# Mutations in an antibody Fv modelled against a Moorella DUF6431 protein

The target was a DUF6431 domain-containing protein from Moorella, possibly represented by just one domain. Its binding site combined strand and loop residues, and the binder was an antibody Fv. All structures and outcomes were computed, and none was tested experimentally.

Target sequence: MQLIFYTTVSPEEYCRQGKNFPFPKLDYCPNCRIKVPPQKHGFFDRNAITADFSGRILIRRYYCQYCHTTFSYLPSFCLPHFQYWLE

Starting Fv: VH: EVQLVESGGGLVKPGGSLRLSCAASGFTVDDYYMHWVRQAPGKGLEWVSSIDRYDDDTYYADSVKGRFTISRDNSGNSLFLQMNSLRVEDTAVYYCARLNEREDSSGHYRYFDNWGQGTLVTVSS VL: QSVLTQTPSASGTPGQRVTISCSGSRSNIGYSDVYWFQQFPGAAPQLLIYRDDKRPSGVPARFSGSKSDTSASLAISGLRSEDEAHYYCAAWDGSRNAWVFGGGTKVTVL

Backbone model:
């Protein structure tokens, strides 16, 4: 399951900040809609290849203790018109 | 085959310090949420501290914040609790515990599956 | 002081059903999974129930958990002398950012 946050930050700058990226505050679960901030659930990494960037980006994950779902919190440059090569 | 063995307990005066260790075998300690839970003589269980497996975020009970520090060391496959400014009310058996996680088609499960045998800390004049 | 409230004791004769209650709030039992632990004298706690009502492998079916609103219950059916122990409930508290435990219930088999 995925949730997208809007950002104007480039993939290069996102990758450079890594775990220190200031992810927008998340106040609810996108699956069950409970208005309780979900718990951090680490990251997974993916290869990201664009015209101006090639590298691994970290995708923030969350866990909802109420409905037992995990979900990914993706930057908006990961919308369908961006292509990513997986390892 | 999973085992947790606590050590480092003993007698200490108020204001003193101790460092507890929890040696893990049968698994890699960095791959799991790890916890310290204590039990005062004749009393119930009290959560003390946790360290997550992802960001090394740490959590502390209000009663120990600023005095206790949880950490771990991959080279020795061990969990630690540094206890400073000890008080009489910190007297307890200290257990380390593992929180396991599994995922299937119905959801993401968390469960405590292993506890050590505990180590006694006595804070007394 | 325990955040979750348990009755201090419960008793029954062999074969009876004993129910242990655990009272919490919306920020803990009403939000997250309830765990139950069994502790024999001189031993470490052992997991009995997770995710409100699930038994790990090796836990007999006569132990059952349930949850309603901000309260949880553990039932022991077909009570046996080996069930004499302390029982603790626990949950994550989302407002405290902490694990919280009940004060424990001593079950006595008469």
């Amino acid at each position: 399951m995925q949730l997208i946050f809007y950002t104007t930050v480039s993939p290069e700058e996102y990758c450079r900040q890594g775990k220190n990226f200031p992810f927008p505050k998340l106040d609810y679960c996108p699956n069950c809609r409970i208005k309780v901030p979900p718990q951090k659930h680490g990251f997974f990494d993916r290869n990201a290849i664009t015209a101006d960037f090639s590298g691994r980006i970290l995708i923030r994950r969350y866990y909802c203790q109420y409905c037992h779902t995990t979900f990914s919190y993706l930057p908006s440059f990961c919308l369908p018109h961006f292509q990513y090569w997986l390892e | 085959e999973v085992q947790l063995v606590e050590s480092g307990g003993g007698l200490v005066k108020p204001g003193g310090s101790l460092r507890l260790s929890c040696a893990a075998s049968g698994f890699t300690v960095d791959d799991y949420y790890m916890h310290w839970v204590r039990q005062a003589p004749g009393k119930g269980l009290e959560w003390v501290s946790s360290i997550d497996r992802y960001d090394d975020d740490t959590y502390y009970a209000d009663s120990v914040k600023g005095r206790f520090t949880i950490s771990r060391d991959n080279s020795g496959n061990s969990l630690f609790l540094q206890m400073n400014s000890l008080r009489v009310e910190d007297t307890a058996v200290y257990y380390c515990a593992r929180l396991n996680e599994r995922e299937d088609s119905s959801g993401h499960y968390r469960y405590f599956d292993n506890w050590g045998q505990g180590t006694l800390v006595t804070v007394s004049s | 002081q325990s955040v979750l409230t348990q009755t201090p004791s419960a008793s029954g004769t062999p074969g009876q059903r004993v129910t242990i209650s655990c009272s919490g709030s919306r920020s803990n039992i009403g939000y997250s999974d309830v765990y139950w632990f069994q502790q024999f004298p001189g031993a470490a706690p052992q997991l009995l129930i997770y995710r409100d009502d699930k038994r790990p492998s090796g836990v007999p079916a006569r132990f059952s958990g349930s949850k309603s609103d901000t309260s949880a219950s553990l039932a022991i059916s077909g009570l046996r002398s080996e069930d004499e122990a302390h029982y603790y409930c626990a949950a994550w508290d989302g407002s405290r950012n902490a694990w919280v435990f009940g004060g424990g219930t001593k079950v006595t088999v008469l």

Numbering is sequential along each chain. Initially, the heavy chain engaged target strand residues Gln39, His41, Gly42, Arg60, Tyr63, His68 and Thr70. The light chain shared His68 and covered target loop residues Ile34, Val36, Gln65 and Tyr66. Each candidate was made from, and compared with, the current lead, at first the starting Fv.

## Heavy-chain R110T

Predicted binding dropped with R110T. In CDR-H3, Arg110 had hydrogen-bonded to target Gln39 and rested against Tyr63. The candidate could not be placed confidently, and threonine was probably too short to cover that ring.

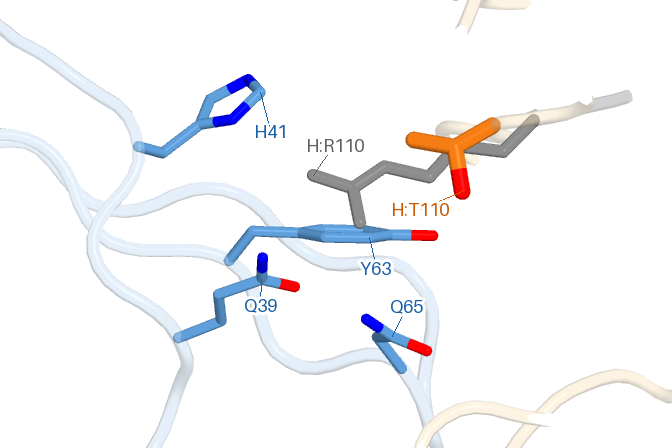
Heavy-chain R110T near target Gln39 and Tyr63, with the old side chain gray, the new one orange and target residues blue. Each close-up shows one of several predicted models, with close polar atoms joined by dashes; the discussion ignores those that don't recur across predictions.

## Heavy-chain Y54R + R110K

The binder with Y54R + R110K roughly matched the current lead in predicted binding. Lys110 retained target Tyr63 but lost the Gln39 bond. In CDR-H2, Arg54 exchanged tyrosine's contacts with target His41 and Gly42 for a backbone hydrogen bond to Lys19. Heavy-chain Arg53 and Asp55 took over His41 and Gly42, and Asp57 paired with target Arg60, possibly offsetting the losses.

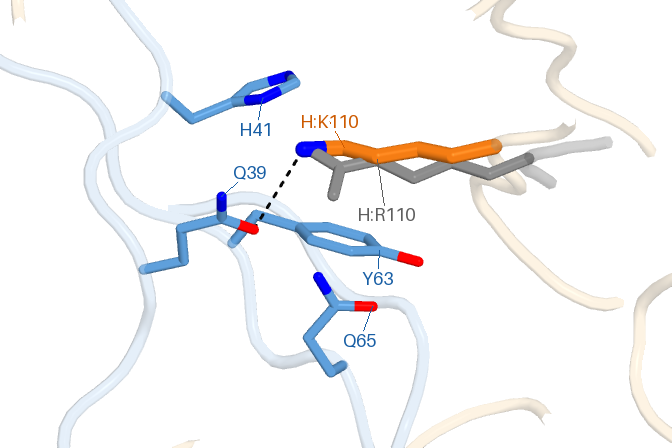
Heavy-chain R110K near target Gln39 and Tyr63.

## Heavy-chain D55F + light-chain D33N

Calculations indicated that D55F + D33N disfavored complex formation. Asp55 had formed a salt bridge with target Arg60, and Asp33 a hydrogen bond with His68. No reliable pose emerged. Phenylalanine cannot form that bridge, but either lost charge could have been responsible.

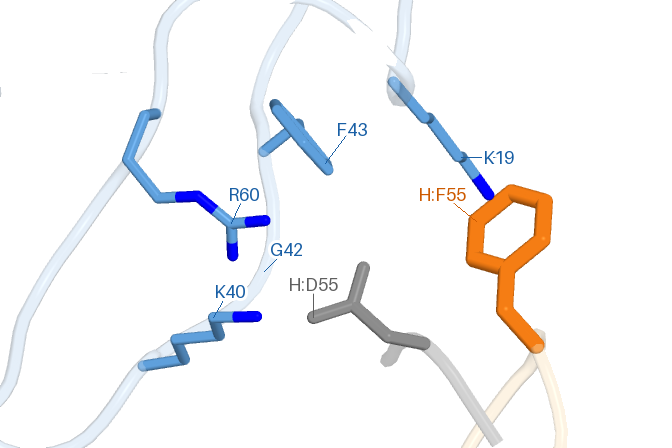
Heavy-chain D55F overlaid on the earlier pose, near target Arg60.

## Heavy-chain H108L + R110F

Modelled binding held about steady with H108L + R110F. Leu108 lost target Thr70 but kept histidine's packing against His41 and Tyr63 and its backbone hydrogen bonds to Tyr63 and His68. Phe110 still covered Tyr63, without bonding to Gln39. Backbone pairing and side-chain bulk apparently sufficed here.

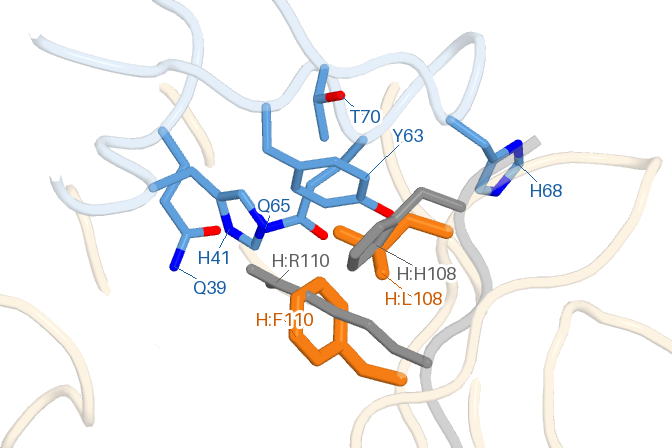
Heavy-chain H108L + R110F near target His41, Tyr63 and His68.

## Light-chain Y31K + D33F

The Y31K + D33F candidate fell far below the current lead in predicted binding and had no dependable pose. In CDR-L1, Tyr31 had covered target Ile34, Val36, Gln65 and Tyr66. Lysine plausibly suited this largely hydrophobic patch poorly, while Phe33 could not reproduce aspartate's hydrogen bond to target His68.

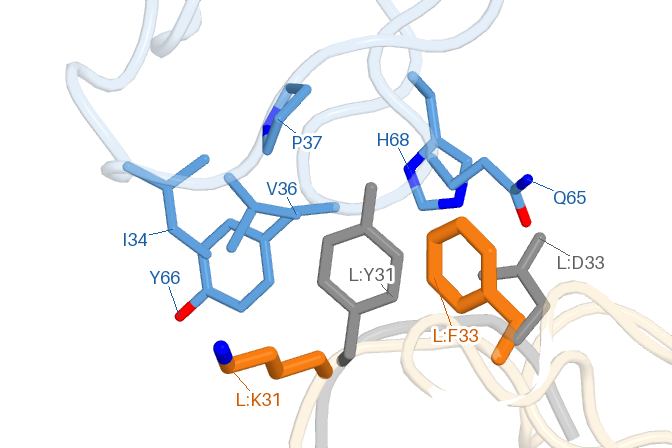
Light-chain Y31K + D33F overlaid on the earlier pose, near target Ile34, Val36, Tyr66 and His68.

## Heavy-chain R53K

R53K was computed to be roughly neutral toward complex formation. Arg53 had made no persistent target contact, and lysine only grazed target His41, consistent with a conservative exchange at the interface's edge.

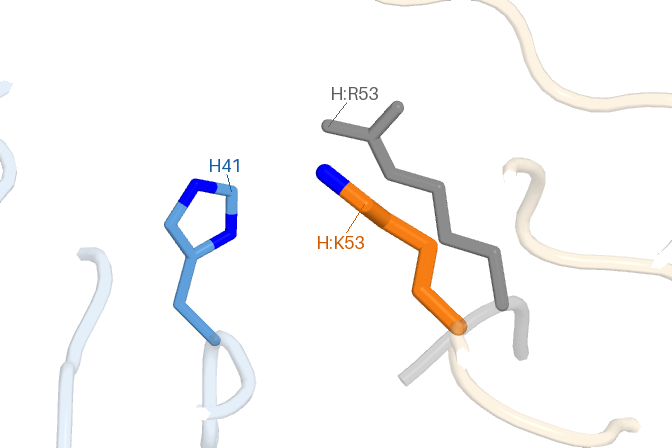
Heavy-chain R53K near target His41.

## Light-chain Y31V + S32V

Binding declined in the model with Y31V + S32V. Val31 kept target Ile34 and Tyr66 but lost Val36 and Gln65, while position 32 remained marginal. Packing also disappeared between heavy-chain His108 and target His41, and between light-chain Asp33 and target His68. Valine may have been too small to replace the ring.

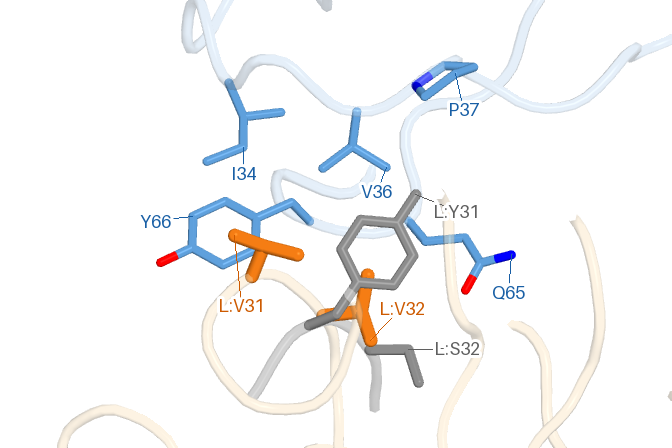
Light-chain Y31V + S32V near target Ile34, Val36, Gln65 and Tyr66.

## Heavy-chain D55E + E101D

The binder with D55E + E101D was predicted to underperform the current lead by a wide margin, and its placement was uncertain. Asp55 had paired with target Arg60, whereas Glu101 had only brushed His41. Both mutations preserved charge, suggesting that side-chain length mattered at one or both positions.

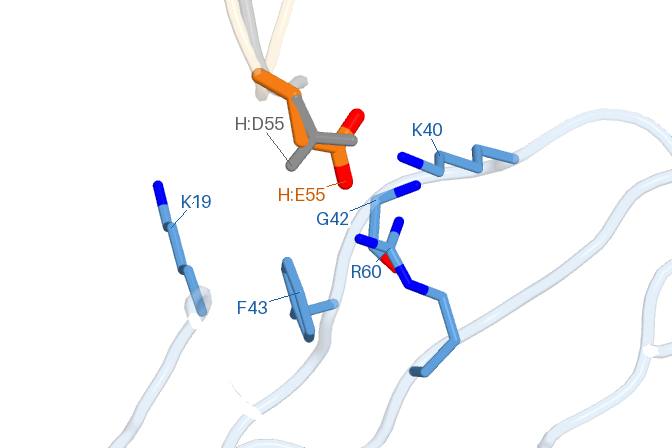
Heavy-chain D55E overlaid on the earlier pose, near target Arg60.

## Heavy-chain Y33A + R110E

Calculations showed Y33A + R110E strongly disfavoring the complex, leaving no credible pose. Alanine removed a CDR-H1 ring lying marginally against target Lys40. Glutamate reversed the charge beside target Gln39 and Tyr63 and probably covered the latter poorly, although the two effects were not separated.

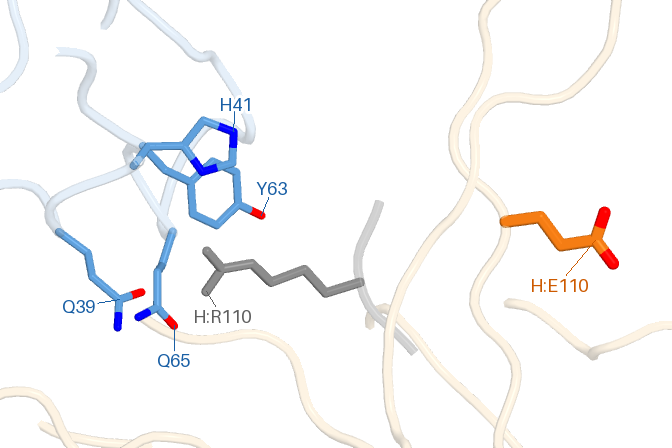
Heavy-chain R110E overlaid on the earlier pose, near target Gln39 and Tyr63.

## Heavy-chain E101Y + light-chain R51F

Predicted binding fell sharply with E101Y + R51F, and no pose was trustworthy. Glu101 had scarcely reached target His41, and Arg51 in CDR-L2 had no stable target contact. These contacts did not explain the loss.

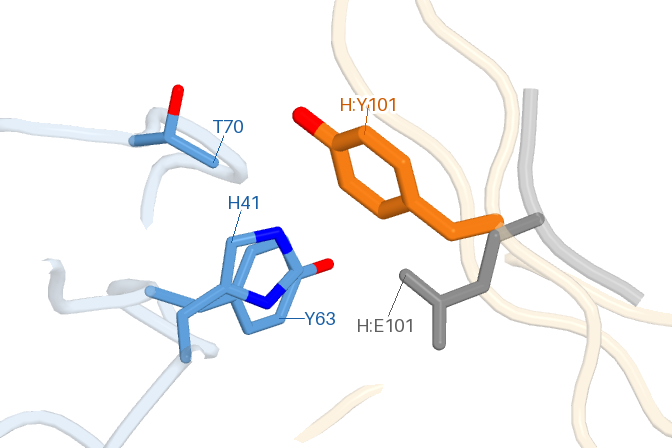
Heavy-chain E101Y near target His41, Tyr63 and Thr70.

## Heavy-chain D57I + R110V

The D57I + R110V candidate trailed the current lead badly in modelled binding and could not be positioned reliably. Isoleucine removed an acid lightly touching target Lys40. Valine, short and branched like threonine, probably could not replace arginine against target Tyr63.

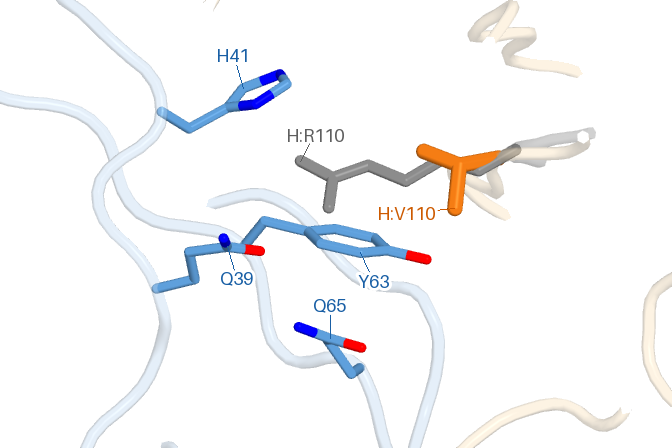
Heavy-chain R110V overlaid on the earlier pose, near target Gln39 and Tyr63.

## Heavy-chain Y54H + light-chain W92Y

Calculations indicated that Y54H + W92Y favored complex formation, and this candidate became the current lead. His54 gave up target His41 and Gly42, bonding instead through its backbone to Lys19 and through its side chain to the Phe43 backbone. In CDR-L3, Tyr92 preserved tryptophan's packing against target Gln65.

Heavy-chain Tyr33 gained target Gln39. Heavy-chain Arg53 settled against target His41 as His108 lost that contact, but also approached the like-charged target Arg61. The new hydrogen bonds may have helped, though neither mutation was tested alone.

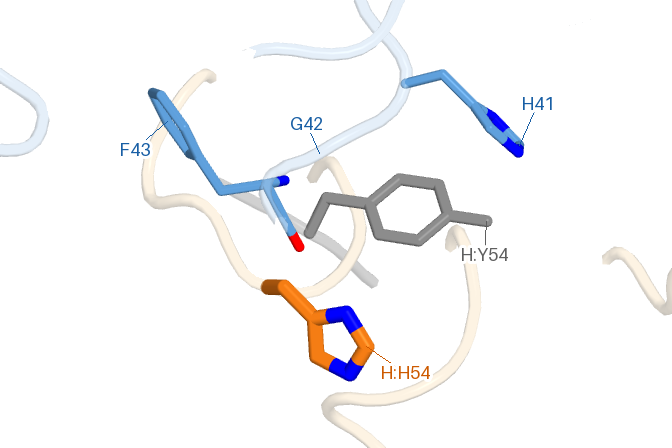
Heavy-chain Y54H near target His41, Gly42 and Phe43.

## Heavy-chain R53K + Y109E

Predicted binding rose with R53K + Y109E, and both were carried forward. Arg53 had bonded to the backbone of target His41; Lys53 also bonded to and packed against His41, without the close approach to Arg61. Glu109 relinquished tyrosine's contact with target His68, which light-chain Arg51 now engaged through packing and a hydrogen bond. R53K had been neutral in the earlier background, so the gain could reflect newly relevant charge relief, the rearrangement at His68, or both.

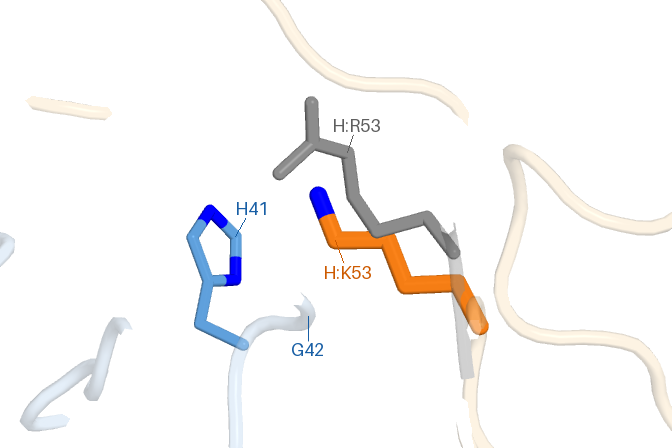
Heavy-chain R53K near target His41 and Gly42.

## Heavy-chain K53Y + light-chain G30F

The binder with K53Y + G30F underperformed the current lead in the model. Tyr53 lay against target His41 without lysine's hydrogen bond, and Phe30, like glycine, merely skimmed Tyr66. Heavy-chain His54 lost target Phe43, and Arg110 lost a bond it had acquired to target Gln65. New packing between light-chain Tyr92 and target Gln39 apparently did not compensate.

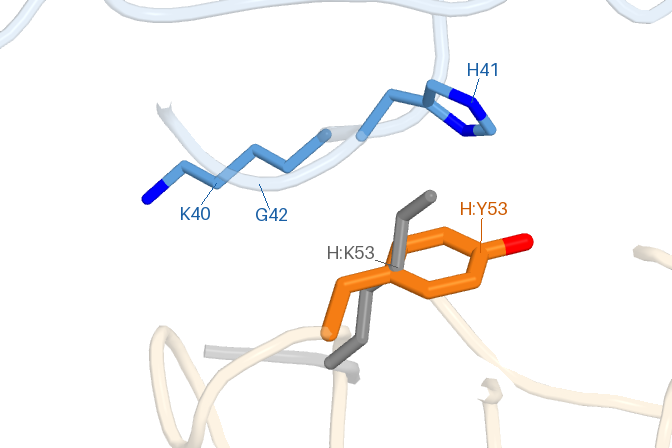
Heavy-chain K53Y near target Lys40, His41 and Gly42.

## Heavy-chain G107R + light-chain Y31I

G107R + Y31I was computed to be about neutral and was not retained. Ile31 kept target Ile34 and Val36 but lost Gln65 and Tyr66. The heavy-chain contacts of His54 with target Phe43 and Arg110 with target Gln65 again disappeared. In possible compensation, Arg107 packed against target His68, which glycine had hardly reached, and light-chain Tyr92 gained target Gln39.

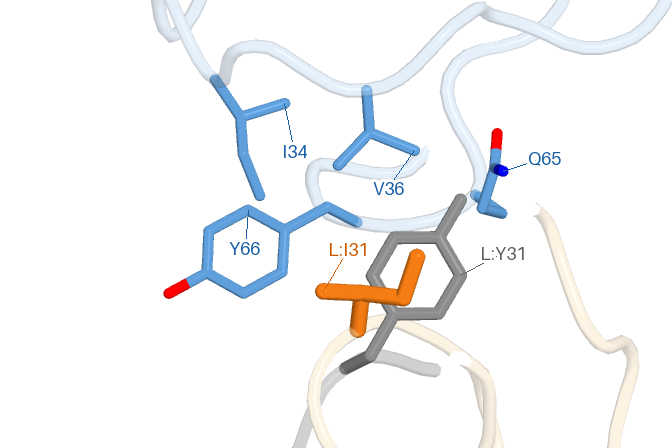
Light-chain Y31I near target Ile34, Val36, Gln65 and Tyr66.

## Light-chain G94R

Modelled binding increased with G94R, which was retained. Gly94 in CDR-L3 had barely met target Val36, whereas arginine packed against it. No salt bridge appeared, so the benefit probably came from the long aliphatic part of the side chain.

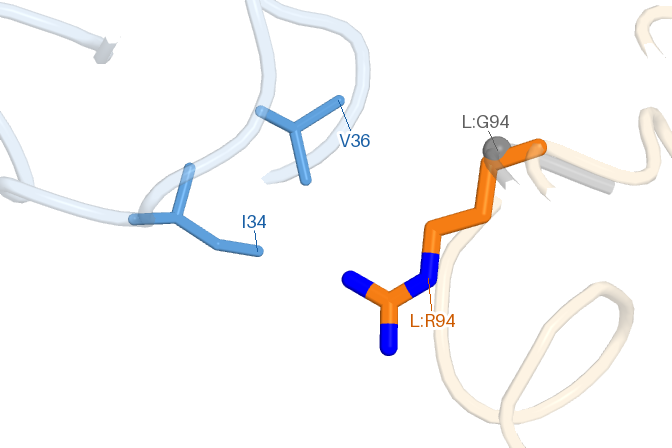
Light-chain G94R near target Ile34 and Val36.

## The resulting design

The best design carried heavy-chain R53K + Y54H + Y109E and light-chain W92Y + G94R. Its predicted binding far exceeded that of the starting Fv, with a confidently modelled interface.

Final Fv: VH: EVQLVESGGGLVKPGGSLRLSCAASGFTVDDYYMHWVRQAPGKGLEWVSSIDKHDDDTYYADSVKGRFTISRDNSGNSLFLQMNSLRVEDTAVYYCARLNEREDSSGHERYFDNWGQGTLVTVSS VL: QSVLTQTPSASGTPGQRVTISCSGSRSNIGYSDVYWFQQFPGAAPQLLIYRDDKRPSGVPARFSGSKSDTSASLAISGLRSEDEAHYYCAAYDRSRNAWVFGGGTKVTVL

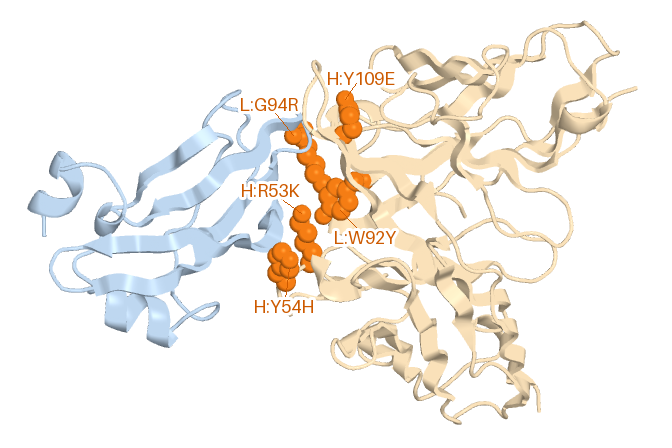
The whole final complex, with the target pale blue, the binder pale orange and side chains differing from the start as orange spheres.

## What the predictions favor

Along the target strands, the predictions favored heavy-chain backbone pairing from position 108, which tolerated leucine, and a large side chain at 110 against target Tyr63. Arginine served there, as did lysine and phenylalanine in paired mutations. Polar groups surrounded target His41 in the final model, supplied by heavy-chain Tyr33, Lys53, Glu101 and His108, while His54 reached target Lys19 and Phe43. Heavy-chain Asp55 and Asp57 complemented target Arg60 and Lys40, respectively.

On the light chain, the predictions favored broad coverage of the target loops: Tyr31 across the hydrophobic patch, Tyr92 against Gln65 and the long Arg94 against Val36. Light-chain Asp33 and Arg51 provided hydrogen bonds to target His68.

The calculations argued against short branched or acidic residues at heavy-chain 110, valine or lysine at light-chain 31, and replacing heavy-chain Asp55, heavy-chain Glu101 or light-chain Asp33. Apart from R110T, these cautions rested on paired mutations, leaving individual contributions uncertain.